Side-chain substitutions in a nanobody designed against ribonuclease 3

The target was the RNase III domain of ribonuclease 3 from Rhodobacter capsulatus.

Target sequence: LSAFMDRLGHRFTTPEHLVRALTHSSLGSATRPDNQRLEFLGDRVLGLSMAEALFHADGRASEGQLAPRFNALVRKETCAAVARDIDLGAVLKLGRSEMMSGGRRKDALLGDAMEAVIAAVYLDAG

Starting nanobody, numbered sequentially along the chain: EVQLVESGGGLVQPGRSLTLSCAASGFTFSPNGRTWYRQAPGKQRELVAFIFLDVTEYADSVKGRFTISRDNAKNSIYLQMNSLRPEDTALYYCAAIELNPALLERIKEYWGQGTQVTVSS

A model of the two together, with the target as the first chain:
Amino acid sequence: LSAFMDRLGHRFTTPEHLVRALTHSSLGSATRPDNQRLEFLGDRVLGLSMAEALFHADGRASEGQLAPRFNALVRKETCAAVARDIDLGAVLKLGRSEMMSGGRRKDALLGDAMEAVIAAVYLDAG
Amino acid sequence: EVQLVESGGGLVQPGRSLTLSCAASGFTFSPNGRTWYRQAPGKQRELVAFIFLDVTEYADSVKGRFTISRDNAKNSIYLQMNSLRPEDTALYYCAAIELNPALLERIKEYWGQGTQVTVSS
Repeated sequence: LSAFMDRLGHRFTTPEHLVRALTHSSLGSATRPDNQRLEFLGDRVLGLSMAEALFHADGRASEGQLAPRFNALVRKETCAAVARDIDLGAVLKLGRSEMMSGGRRKDALLGDAMEAVIAAVYLDAG
Repeated sequence: EVQLVESGGGLVQPGRSLTLSCAASGFTFSPNGRTWYRQAPGKQRELVAFIFLDVTEYADSVKGRFTISRDNAKNSIYLQMNSLRPEDTALYYCAAIELNPALLERIKEYWGQGTQVTVSS
């Protein structure tokens, strides 16, 4: 997990947010919260950050010109690709059935976990 | 450090073709969004083409004439410019946005120095 924090570029003060972000719903329970609520928050954090970046980069672009670029940059496949760059799949906590079906490599699971990690960073830094 | 280096500009006659290249180095994270911009003297910078993964976008003034493409192995993008017109004369810039998973720092856009394209008789 420490090596993952180094690859991510953020060292957690309280790693509990990260542990939760890495817990897929196939392993979640009443005593082991999964990453779904963090994924919800992380989607918005990513969206705000990227919308702000695009707003400053091209001050003359119309909403019609910005929206396709925004959508491409924040979609699930993008998040999965970033997750693969930092080997998120190796630290993702899955239930046995999901693990045996190759869950560590699935775009949907990687994308969701990446957004949850973004949220965990946001909460830890704040 | 991310560096973007444009090449392929020059003086060409109207109706001819030219290919611009932008080589990048120093990205920590992929994927990244890549853009060609241009700026003519006395005018504001305008978007020419955008590419990210399988999505492309073009300015209306260049649709059908210009094509953006990406070679991930060379970490490069290209702009194929066909049927060039005098109004395409500009300094052409390559820009990039890198998705950083620790998004509490501002997402940074990187810029090249530009390559001049002049379309004249």

All structures and binding outcomes described here were predicted by computer rather than measured.

The first variant changed E to F at position 57, in the binder's CDR2, where the glutamate had only grazed target P68. In the prediction, this appeared to compromise binding, so the starting design remained the parent sequence. The variant could not be placed reliably on the target, which left no contacts to explain the loss.

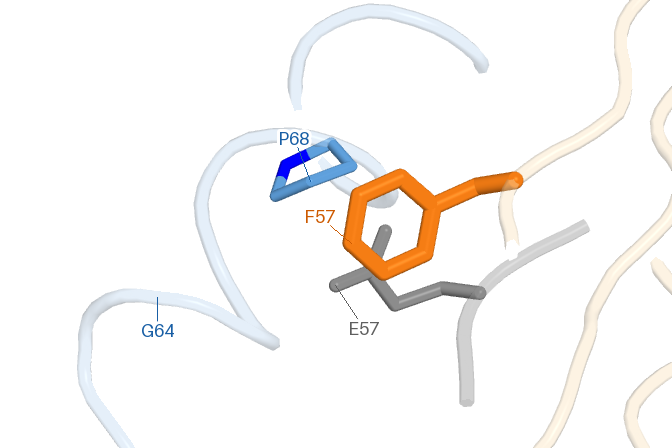
E to F at binder position 57, with the old side chain in gray, the new one in orange, and target G64 and P68 in blue. Throughout, dashed lines are the polar contacts of just the one model drawn; the text counts only contacts that most of the models share.

Also in CDR2, L to F at position 53 replaced a leucine that lay against target R75. The computed result was a loss of binding relative to the parent sequence, and the leucine stayed. No dependable model of the complex emerged, so a poor fit of the rigid ring beside the arginine was only a guess.

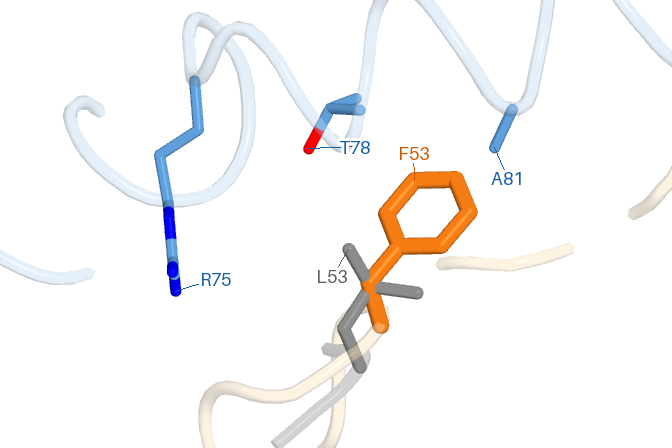
L to F at position 53, with target R75, T78 and A81.

In CDR1, P to V at position 31 replaced a proline resting on target A81. Compared with the parent sequence, this binder showed essentially no change in predicted affinity, and the proline was kept. The valine reached both A81 and V82. Elsewhere, binder Y37 gained a hydrogen bond to target R69 while binder Q44 lost one to target R60, so the changes may have offset each other.

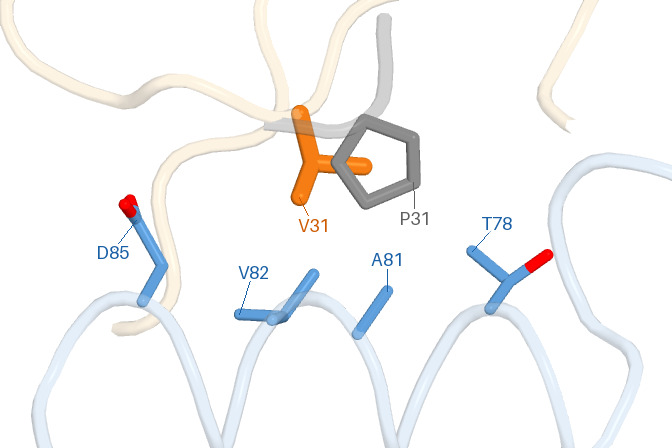
P to V at position 31, with target T78, A81, V82 and D85.

The next substitution was E to R at position 105, in CDR3, where the glutamate had no consistent contact with the target. This mutant was expected to bind more avidly and became the parent sequence. The arginine only brushed target S49 and Y122, but binder P31 gained contact with target V82, and binder P101 with target I118. Removing the negative charge or lengthening the side chain may have helped the loop settle against a largely nonpolar surface.

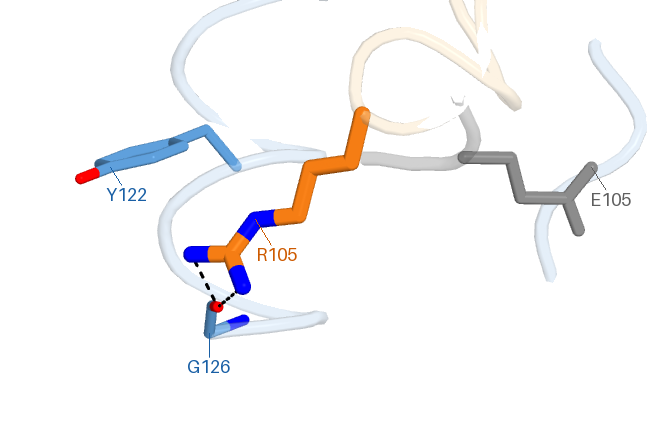
E to R at position 105, with target Y122 and G126.

G to A at position 33 added a methyl group to a CDR1 residue in faint contact with target L73. In the model this appeared to boost binding, and it was carried forward. The alanine still hardly reached L73, although binder E57 formed a salt bridge with target R69 and several framework contacts rearranged. Alanine restricts the backbone more than glycine does, so the benefit may have come from a steadier loop.

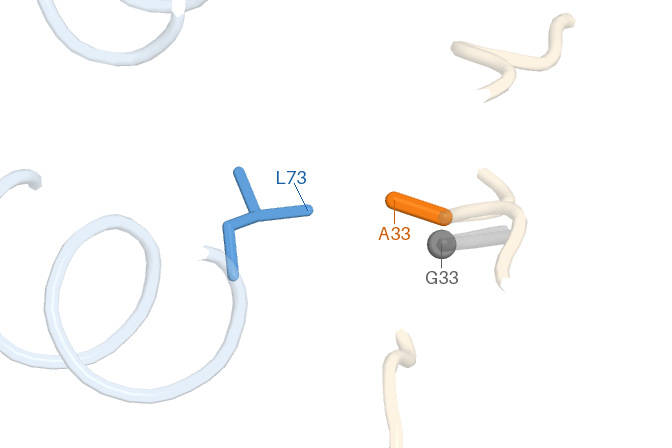
G to A at position 33, with target L73.

F to W at position 50 enlarged a CDR2 ring that leaned on target R69. When binding was computed, the result was parity with the parent sequence, which was retained. The tryptophan touched target L73 as well as R69, suggesting that the site had room for a larger ring but little to gain from one.

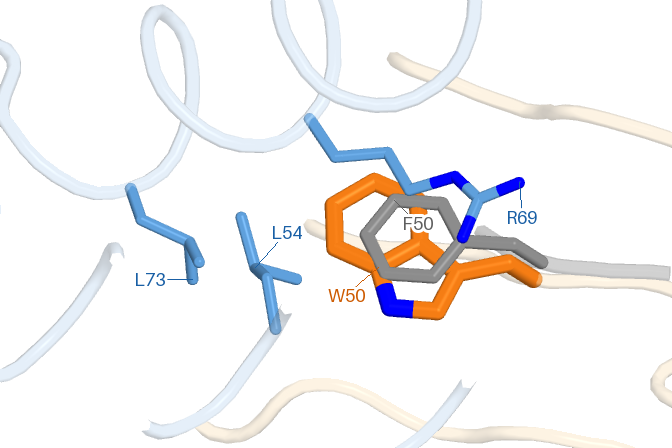
F to W at position 50, with target L54, R69 and L73.

R to Y at position 105 replaced the arginine, which in the current parent sequence lay against target Y122 and G126 and hydrogen-bonded to their backbone. The binder carrying tyrosine showed a gain in predicted affinity and became the new parent sequence. Its ring settled on target V121, Y122 and A125. Covering this hydrophobic helical face with a broad aromatic side chain was probably worth more than the hydrogen bonds given up.

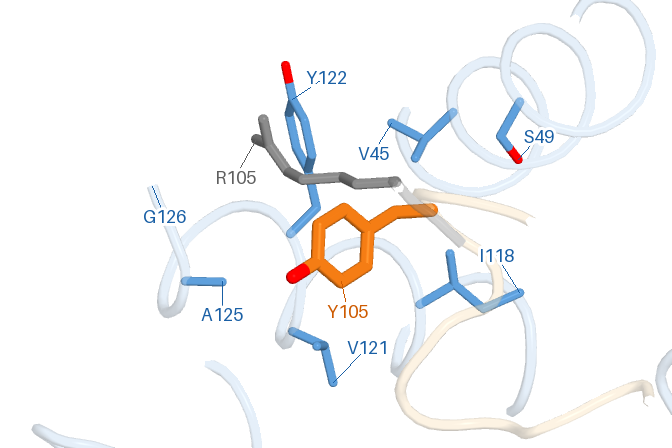
R to Y at position 105, with target residues including V121, Y122, A125 and G126.

L to I at position 104 altered a CDR3 leucine that sat against target L46 and I118, its backbone hydrogen-bonded to target S49. The mutant was predicted to bind far less avidly than the parent sequence and was dropped. Isoleucine kept the same partners, so these did not explain the loss, but binder P101 parted from target I86 and binder A102 from target L8. Branching closer to the backbone may have distorted the loop.

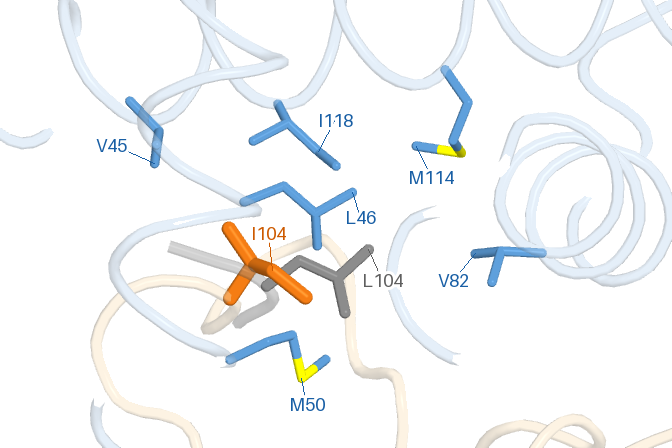
L to I at position 104, with target residues including L46, M50 and I118.

Y to P at position 105 exchanged the ring lying on target V121, Y122 and A125 for proline. This appeared to compromise modelled binding severely, and the tyrosine stayed. Of those partners proline kept only Y122, though its backbone hydrogen-bonded to target S49, and binder A102 again left target L8. Reduced coverage of the helix was the likely cause, perhaps compounded by proline's constraint on the backbone.

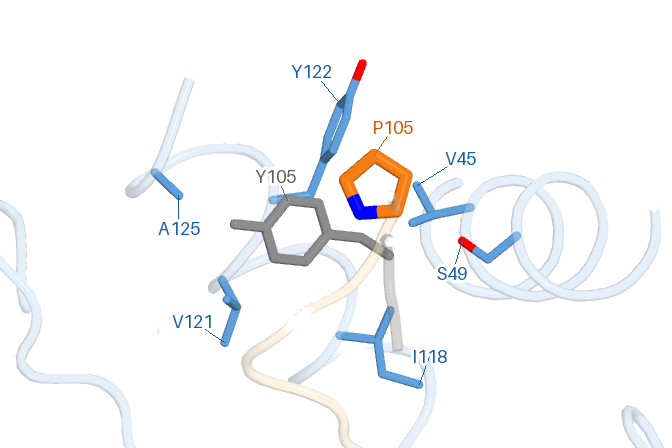
Y to P at position 105, with target residues including S49, V121, Y122 and A125.

L to F at position 99 enlarged a CDR3 residue in contact with target V82. The predicted result was a loss of binding relative to the parent sequence, so leucine was retained. The phenylalanine touched target L46, M50, T78, C79, V82 and I118, while binder A102 lost target L8. A longer list of neighbours need not mean a better fit, and the ring may have wedged in at the expense of the surrounding loop.

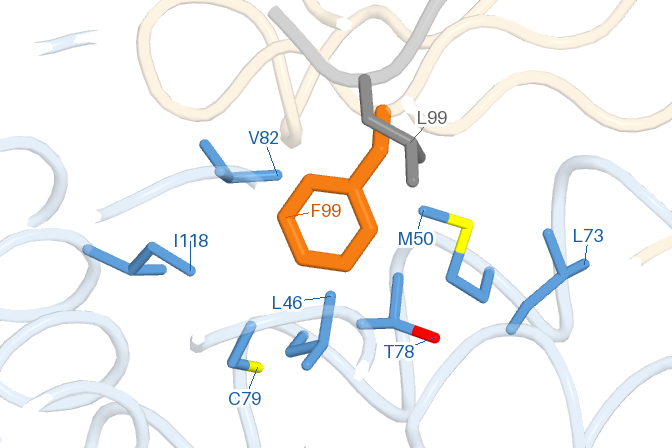
L to F at position 99, with target residues including L46, M50, C79 and V82.

N to H at position 100 changed a CDR3 residue that just skimmed target L8. Compared with the parent sequence, the variant showed no appreciable change in computed affinity and was not adopted. Histidine made the same glancing contact, suggesting that neither side chain contributed much to the interface.

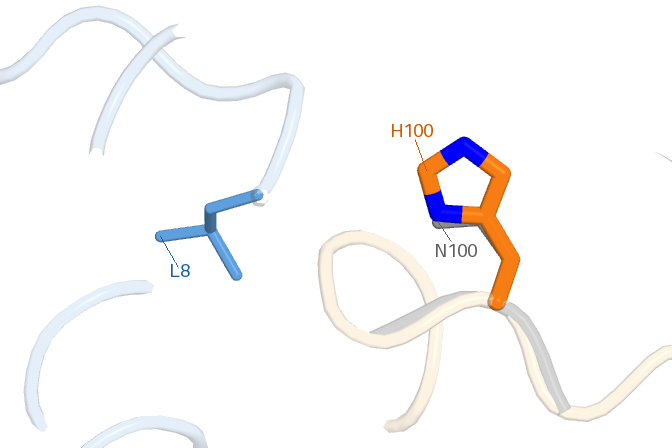
N to H at position 100, with target L8.

A to F at position 102 replaced a CDR3 alanine tucked against target L8 and G9. This mutant was expected to bind much less avidly than the parent sequence and was set aside. The phenylalanine lay on target H10 and V121 instead. It was probably too bulky for the close approach that a methyl group allowed.

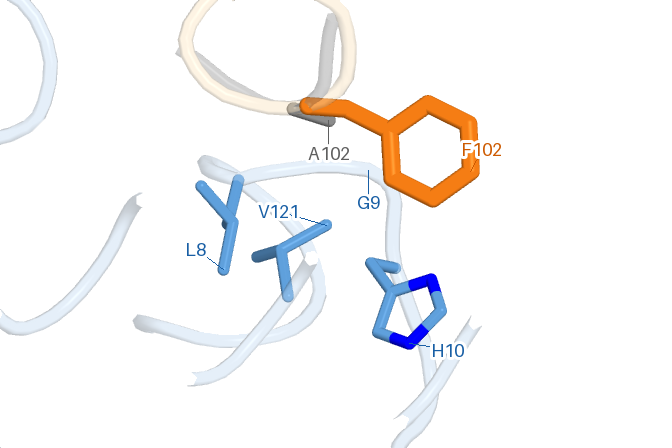
A to F at position 102, with target L8, G9, H10 and V121.

Back in CDR1, S to N at position 30 changed a residue whose backbone hydrogen-bonded to target D85. The substitution appeared neutral in the prediction, and serine was kept. Asparagine preserved the bond and added some packing against D85. Because the bond came from the main chain, either small polar side chain could presumably serve.

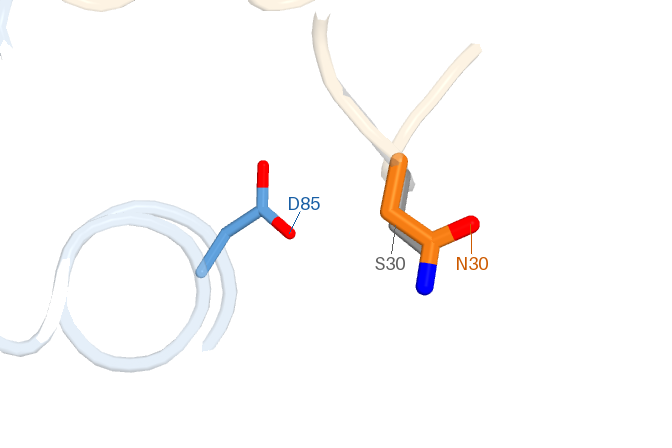
S to N at position 30, with target D85.

P to F at position 101 replaced the CDR3 proline nestled among target L8, V82, I86 and M114. The computed outcome was a large loss of binding relative to the parent sequence, which stood unchanged. The phenylalanine kept V82 but otherwise moved to target L46, M50, C79 and I118, and binder P31 lost target V82 and D85. Proline likely supplied both a compact fit and a loop shape that the larger residue could not reproduce.

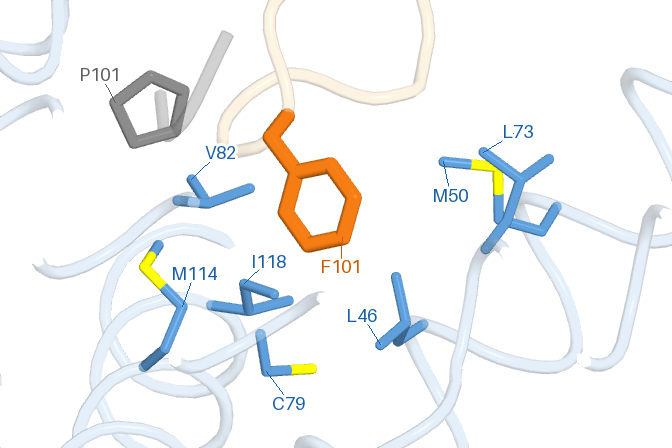
P to F at position 101, with target residues including L46, M50, V82 and M114.

F to R at position 29 exchanged a CDR1 ring resting on target I86 for a charged side chain. Against the parent sequence, this binder showed a steep loss of predicted affinity and was not kept. The arginine left I86 and hydrogen-bonded to the backbone of target R7 and L8, while binder A102 lost its contact with L8. Such bonds compete with water, and they apparently could not make up for the hydrophobic packing.

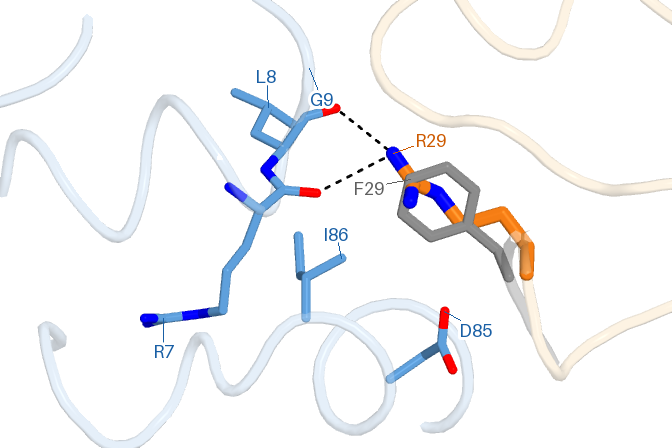
F to R at position 29, with target residues including R7, L8 and I86.

Y to N at position 105 put an amide in place of the ring covering target V121, Y122 and A125. The mutant was predicted to bind far less avidly than the parent sequence, and tyrosine remained. Asparagine reached only Y122, and binder A102 came away from target L8. Since proline had behaved similarly, the simplest reading was that short side chains could not span this patch.

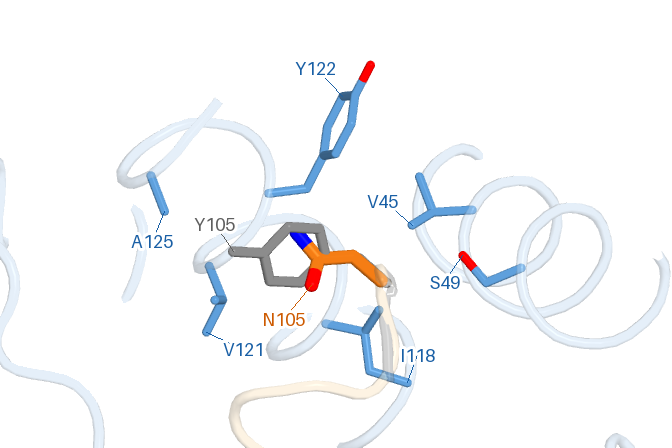
Y to N at position 105, with target residues including V121, Y122 and A125.

E to D at position 57 shortened the CDR2 glutamate, which by then lay against target P68 and R69. In the model this appeared neutral for binding, and the parent sequence was retained. Aspartate made only light contact with target Q65, P68 and R69. Given the earlier result with phenylalanine, an acidic group near R69 may have mattered more than close packing, though the two variants had different parent sequences.

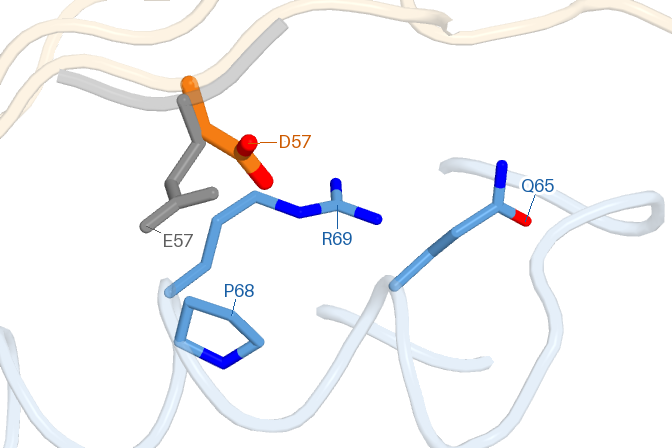
E to D at position 57, with target Q65, P68 and R69.

The best design overall carried G to A at position 33 and E to Y at position 105, the latter reached by way of arginine. It was predicted to bind far better than the starting nanobody, and its interface was modelled with confidence.

Final sequence: EVQLVESGGGLVQPGRSLTLSCAASGFTFSPNARTWYRQAPGKQRELVAFIFLDVTEYADSVKGRFTISRDNAKNSIYLQMNSLRPEDTALYYCAAIELNPALLYRIKEYWGQGTQVTVSS

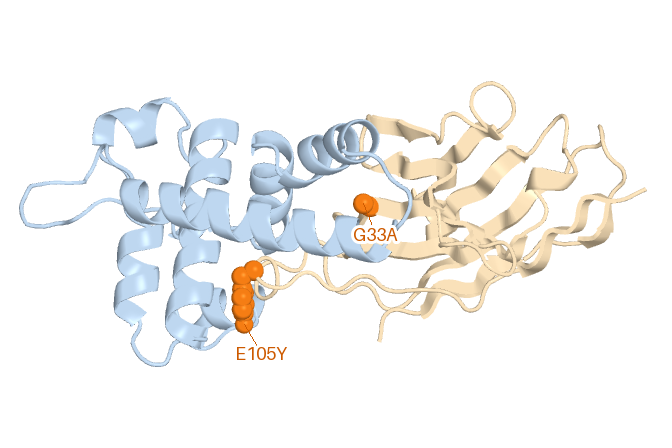
The final complex, with the target in pale blue, the binder in pale orange, and the side chains of binder A33 and Y105 as orange spheres.

Taken together, the predictions favored a binder that covered the target's hydrophobic helical surface with closely fitted side chains, mainly from CDR3. They preferred a broad aromatic residue, tyrosine, at position 105 over target V121, Y122 and A125, and leucine at 104 against target L46 and I118. They also favored compact proline at 101 among target L8, V82, I86 and M114, small alanine at 102 beside target L8 and G9, and leucine at 99 on target V82. In CDR1, phenylalanine at 29 suited target I86, and alanine was preferred to glycine at 33.

Binder positions 30, 31, 50 and 100 each tolerated the one alternative tried, and either acid served at 57. Salt bridges from binder D54 to target R75 and from binder E46 to target R60 appeared in the final model, but their worth was untested.

The predictions argued against phenylalanine at binder positions 53, 57, 99, 101 and 102, isoleucine at 104, arginine at 29, and short or acidic residues at 105. Several disfavored variants also separated binder A102 from target L8, which suggested that keeping the whole CDR3 loop seated mattered more than adding contacts at any one position.